# Designing a nanobody against an acyl-CoA thioester hydrolase

The target is an acyl-CoA thioester hydrolase from Betaproteobacteria, possibly one domain of the full protein.

Target sequence: MPSVFTWNVRVYYEDTDAGGIVYHANYLKFFERARTEWLRATGIDHQALKQLHDAALVVKSISTDYHAPAKLDDTLKLTLSIEKLGRASIVFLQQAWCGDTLLNTARVKIGCVDAALRPRALPDALSNSLAASTRAN

Starting nanobody: EVQLVESGGGVVQPGGSLRLSCAASGSFSNVVNMAWYRQAPGKQRELVALILSDGTTDSADSVKGRFTISRVNAKDTVYLQMNSLRPEDTALYYCYMKTRRRNSINKYWGQGTLVTVSS

Here is the predicted structure of the unmutated complex.
């Protein structure tokens, strides 16, 4: 079974719209925070990628499905797993839950780029670490 | 309280070798990585090499092929084997450890050990 990373966020007033529910675009921000914390947990964070490889991870595409709303003060459990690992890309499956209720499902394709924003392979250390983590589950 | 204690620094001629060691002590768990950083006078601290909990290593291009980071199986000690040393490797070398506990990341630094490469 693939490894699942989790990150919790609390819905604050700034996250809601005039209707009192989380504005749909803010799920993308929540998912970004989860990806950042996931990368930190791999031991090769954004700074290490830049310092060691002059590399960065960029979003190439996002698709989302909205299933149910979230409200002010809800605690959301953000889940993240790797659906596909390519030489130069990662597809994440990300979901947001409130208790047992599924709120949002997203697939996020991430590409690796150099300083000139040209595509490049994932650095070997990151690719190998991610492949090992996926296999162990 | 977590402590990182470096040793092995010294003065060496160009082309020489040194091995730095870093012993971690105290109460900690869930080590994410350990690393060596260095800071030359007047320069920013830079990442030299890291080792992940699964044993994967990575290093800066400037030291690839010359420096090797390694760890003993007990996870409490990391080494930096520095070969073919150059004057530009002169710096204060710091041991670093990152741990994860639930939703928090903790970062620990040693006091540094000085490496001087001079002719």

The target site centres on the Gly43–Asp45 loop. Around it lie helical residues, including Glu37, Arg40, Ala41, Ala48, Leu52, His53 and Ala125, and a strand carrying Trp7 and Asn8. Numbering is sequential along each chain, not by an antibody scheme. All structures and outcomes here are computed, and none has been measured.

## Step 1: K98R and R100A

Together, the CDR3 changes K98R and R100A are predicted to be harmless but no better, so the starting design stays. Like lysine, Arg98 forms a salt bridge with target Asp45 and hydrogen-bonds to the backbone of target Arg40, though it also sits near that residue's positive charge. Ala100 gives up arginine's contacts with target Phe5 and Ala41, which appear dispensable here.

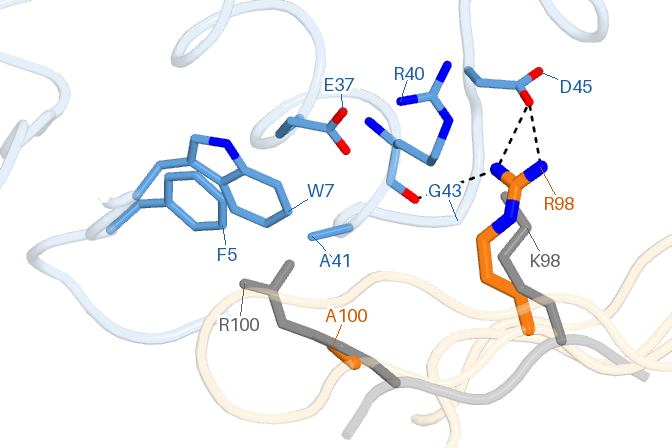
K98R and R100A near target Phe5, Arg40, Ala41 and Asp45, with old side chains gray, new ones orange and target residues blue. Here and below, any dashes link polar atoms that lie close in one sampled model; the text follows the consensus of the predictions, so the two can differ.

## Step 2: K98R

K98R alone has a neutral predicted effect and is not kept. Either positive side chain reaches target Asp45 and the Arg40 backbone. Binder Asn103 gains a hydrogen bond to the backbone of target Asn8, without evident benefit.

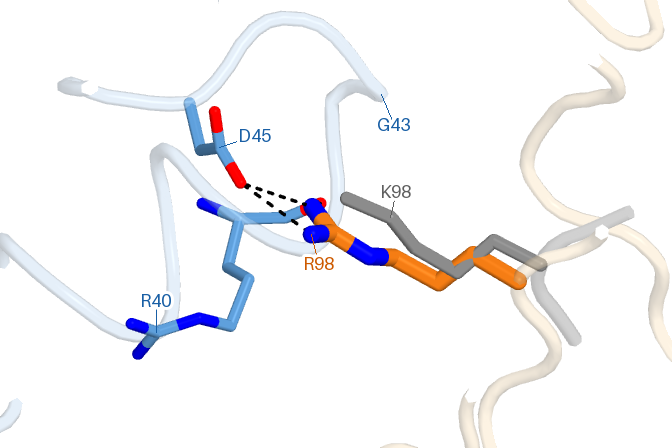
K98R beside target Arg40, Gly43 and Asp45.

## Step 3: D58K and K98H

Combining D58K in CDR2 with K98H is expected to hurt badly, and both are dropped. The binder can no longer be placed reliably. Its Asp58 had hydrogen-bonded to target His53 and touched target Leu52 and Ala125. Lysine reverses that charge, while the mostly neutral histidine at 98 is a poor partner for target Asp45. Either could be responsible.

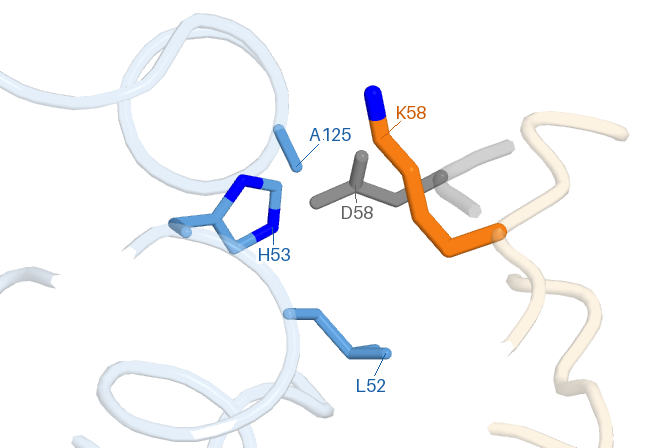
D58K beside target Leu52, His53 and Ala125.

## Step 4: T56L, S59M and N103S

With T56L and S59M in CDR2 and N103S in CDR3, the design performs about the same in silico, so none is retained. Leu56 extends threonine's contact with target Ala125 to Asn128 and Ser129. Position 59 still only grazes target Leu52, and position 103 still meets target Trp7. Broader contact does not guarantee improvement.

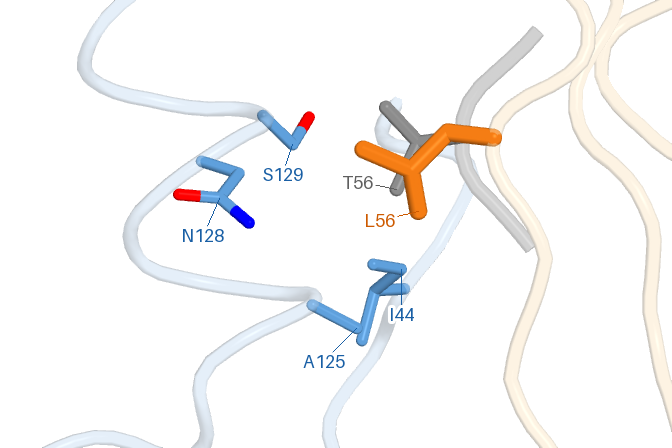
T56L near target Ala125, Asn128 and Ser129.

## Step 5: L52W, T57S and R100K

L52W and T57S in CDR2, together with R100K, have a strongly negative predicted effect and are discarded. No dependable binding arrangement emerges. Binder Leu52 had rested against target Gly43 and Ile44, where tryptophan may be too bulky. The other changes look milder, since Thr57 only brushed target Ala125 and position 100 has tolerated alanine, but none is tested separately.

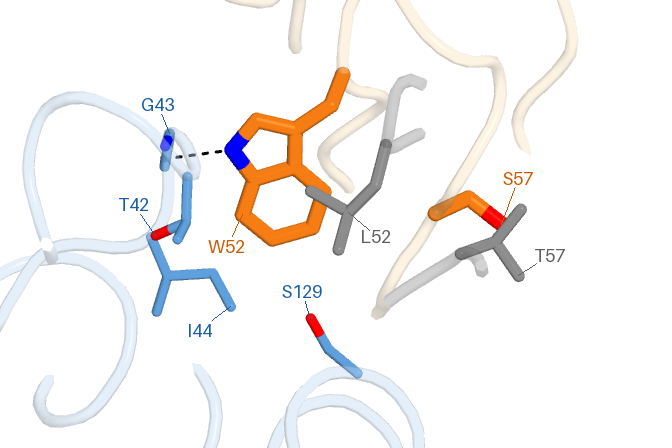
L52W and T57S near target Gly43, Ile44 and Ser129.

## Step 6: N33V

N33V in CDR1 is expected to help, and it gives the best design so far. Asparagine touched target Gly43 and hydrogen-bonded to its backbone. Valine keeps the contact without the bond. Glycine leaves its backbone exposed, and a compact nonpolar group may cover it at less cost than an amide that must shed water.

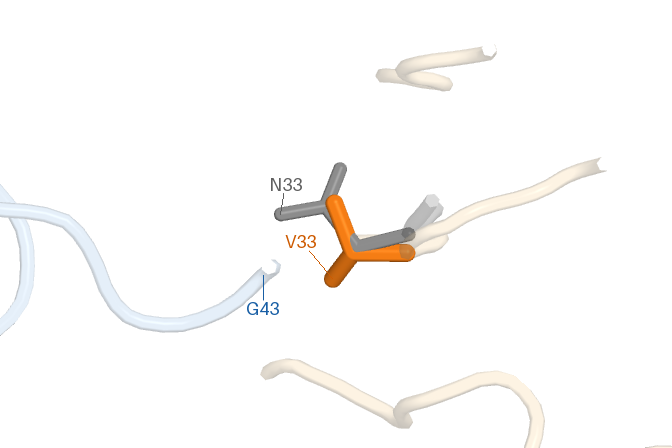
N33V beside target Gly43.

## Step 7: K98R and R100A

Added to the Val33 design, K98R and R100A leave predicted binding about level and are set aside. Here Lys98 hydrogen-bonds to the backbone of target Arg40 and Thr42. Arginine swaps Thr42 for Gly43 and keeps the salt bridge to target Asp45. Ala100 loses target Phe5 but still touches Ala41.

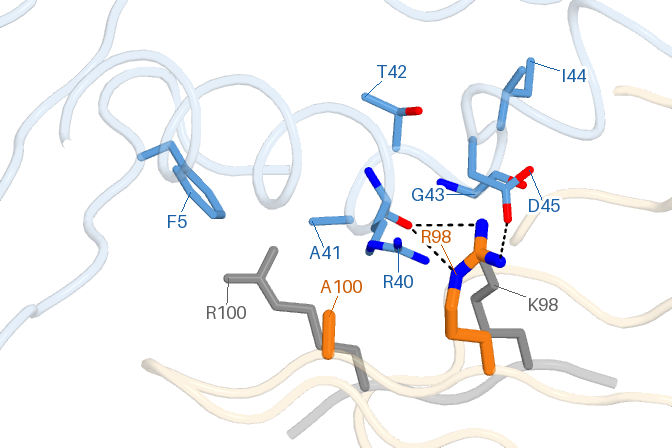
K98R and R100A near target Phe5, Arg40, Ala41, Gly43 and Asp45.

## Step 8: K98R

On the same design, K98R alone is expected neither to help nor to hurt, so lysine stays. Arginine again trades the backbone bond at target Thr42 for one at Gly43 while holding Asp45. The two positive side chains seem interchangeable in this setting.

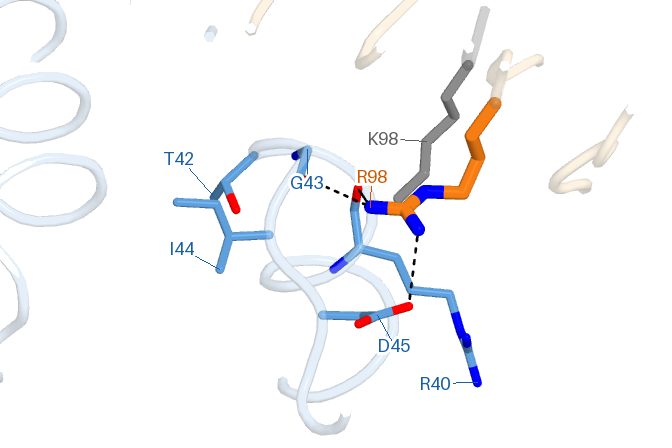
K98R beside target Arg40, Thr42, Gly43 and Asp45.

## Step 9: D54E and D58T

The variant with D54E and D58T, both in CDR2, is expected to be a much weaker binder and is rejected. Position 54 only skims target Ser129 before and after. Thr58 keeps the hydrogen bond to target His53 and the contact with Ala125, but loses target Leu52 and aspartate's negative charge. Its more central location makes it the likelier cause.

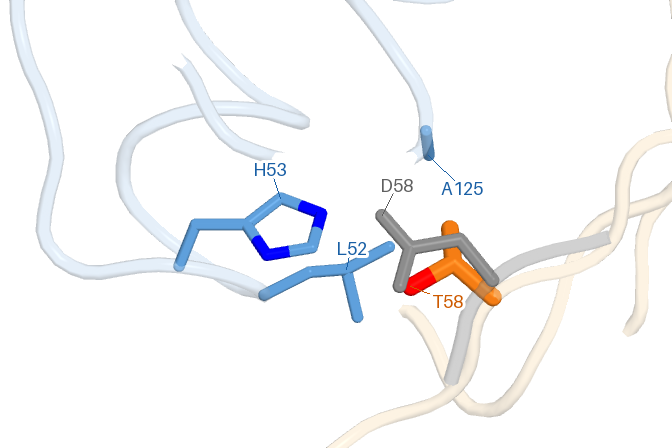
D58T beside target Leu52, His53 and Ala125.

## Step 10: D58T and K98R

Paired with K98R, D58T underperforms severely in silico, and neither is kept. Arg98 holds target Asp45 as before. This time Thr58 touches target Leu52 but loses His53 and Ala125. Because K98R alone was neutral, the loss points to D58T. Neither threonine model reproduces all of aspartate's contacts, suggesting that its shape or charge matters.

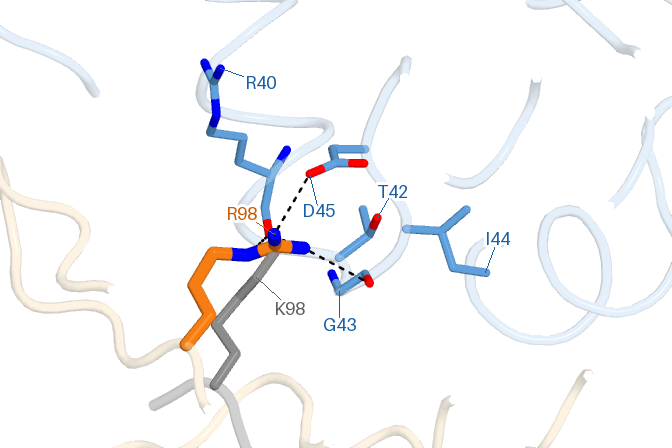
K98R beside target Arg40, Gly43 and Asp45.

## Step 11: L50R and I105P

L50R in CDR2 and I105P in CDR3 are jointly predicted to be very harmful and go no further. The modelled complex becomes uncertain. Binder Leu50 had touched target Ile44 and Leu52, and binder Ile105 had touched target Ala41. Arginine brings charge to a nonpolar patch, and proline could distort CDR3, but their effects cannot be separated.

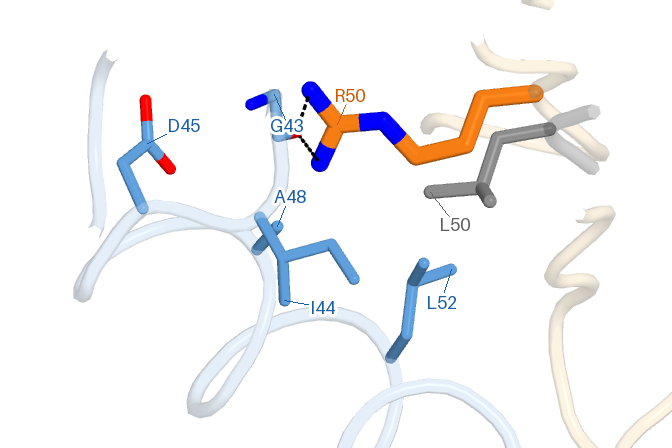
L50R near target Ile44, Ala48 and Leu52.

## Step 12: K98R, R101E and K107D

With K98R, R101E and K107D in CDR3, the nanobody is expected to be a stronger binder and becomes the best design so far. Where Lys107 had no lasting contact, Asp107 forms a salt bridge with target Arg40. Arg98 retains target Asp45 and hydrogen-bonds to the backbone of Arg40, Gly43 and Ile44. Position 101 has no stable partner before or after. The new salt bridge is a plausible explanation, although lowering the loop's positive charge may also contribute.

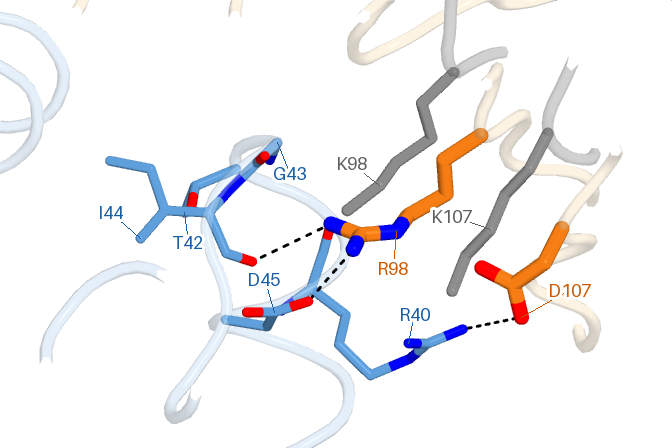
K98R and K107D around target Arg40, Gly43, Ile44 and Asp45.

## Step 13: D107Y

The predicted effect of D107Y is negative, so aspartate stays. Tyrosine lies against target Arg40 and hydrogen-bonds to it, but cannot form a salt bridge. Binder Arg98 also loses its bond to target Ile44, and binder Ile105 its contact with target Glu37. This single change suggests that a negative charge at 107 is valuable.

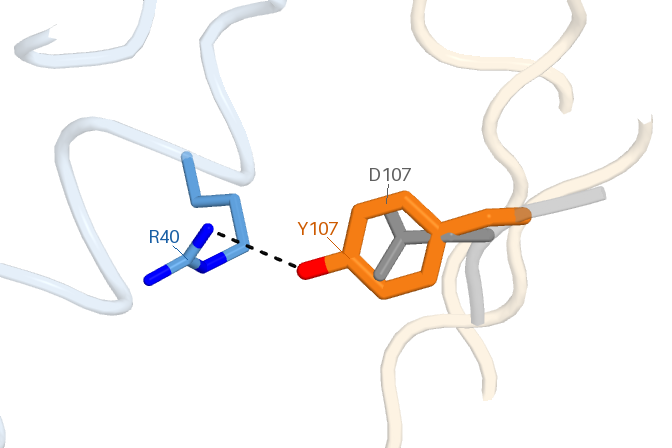
D107Y beside target Arg40.

## Step 14: V32P, V33S and R98G

V32P and V33S in CDR1, combined with R98G, are expected to hurt greatly and are abandoned. The model finds no convincing placement. Both valines had covered target Gly43, with Val32 also touching Ala41. Glycine removes the side chain that held target Asp45 and the nearby backbone. Any of these changes could contribute.

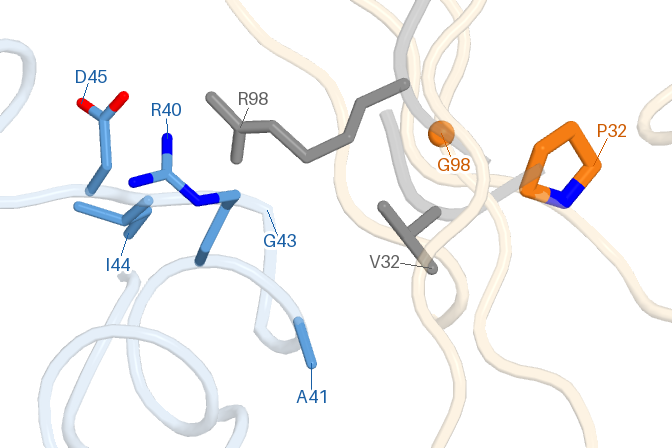
R98G and V32P near target Arg40, Ala41, Gly43 and Asp45.

## Step 15: T56I and R100A

The design with T56I and R100A outperforms the best design so far in silico, and both are kept. Ile56 reaches beyond target Ala125 to Asn128 and Ser129. Ala100 touches target Ala41, giving up arginine's contact with Phe5 and its bond to the Thr6 backbone. Leu56 made similar contacts in a neutral variant, and earlier R100A variants were neutral too, so the contacts do not settle which change helps.

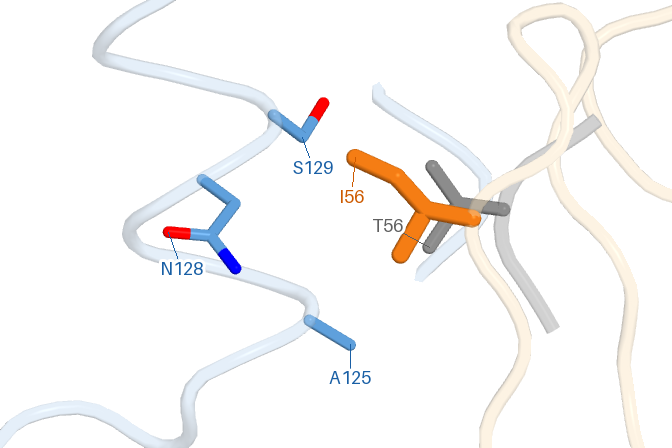
T56I beside target Ala125, Asn128 and Ser129.

## The final design

The best design overall carries N33V, T56I, K98R, R100A, R101E and K107D. It is expected to be a much stronger binder than the start, and its interface is modelled with confidence.

Final sequence: EVQLVESGGGVVQPGGSLRLSCAASGSFSNVVVMAWYRQAPGKQRELVALILSDGITDSADSVKGRFTISRVNAKDTVYLQMNSLRPEDTALYYCYMRTAERNSINDYWGQGTLVTVSS

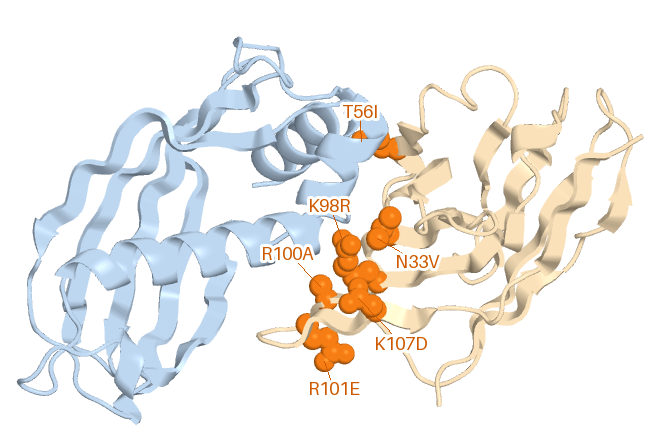
The whole final complex, with the target pale blue, the binder pale orange and side chains that differ from the start as orange spheres.

## What this target wants from a binder

The predictions favor complementary charges in CDR3: arginine or lysine at binder position 98 for target Asp45 and the adjacent backbone, and aspartate at 107 for target Arg40. They also favor keeping binder Asp58 against target His53, and valine at 33 over target Gly43.

Nonpolar binder residues supply much of the remaining modelled interface. Val32 covers target Ala41 and Gly43, the leucines at 47, 50 and 52 line the stretch from target Gly43 to Leu52, and Ile105 meets target Trp7 and Ala41. Isoleucine at 56 and alanine at 100 are favored as a pair.

The predictions argue most directly against threonine at binder position 58 and tyrosine at 107. Combined changes also caution against losing the positive charge at 98, adding charge at 50 or bulk at 52, and placing proline at 32 or 105.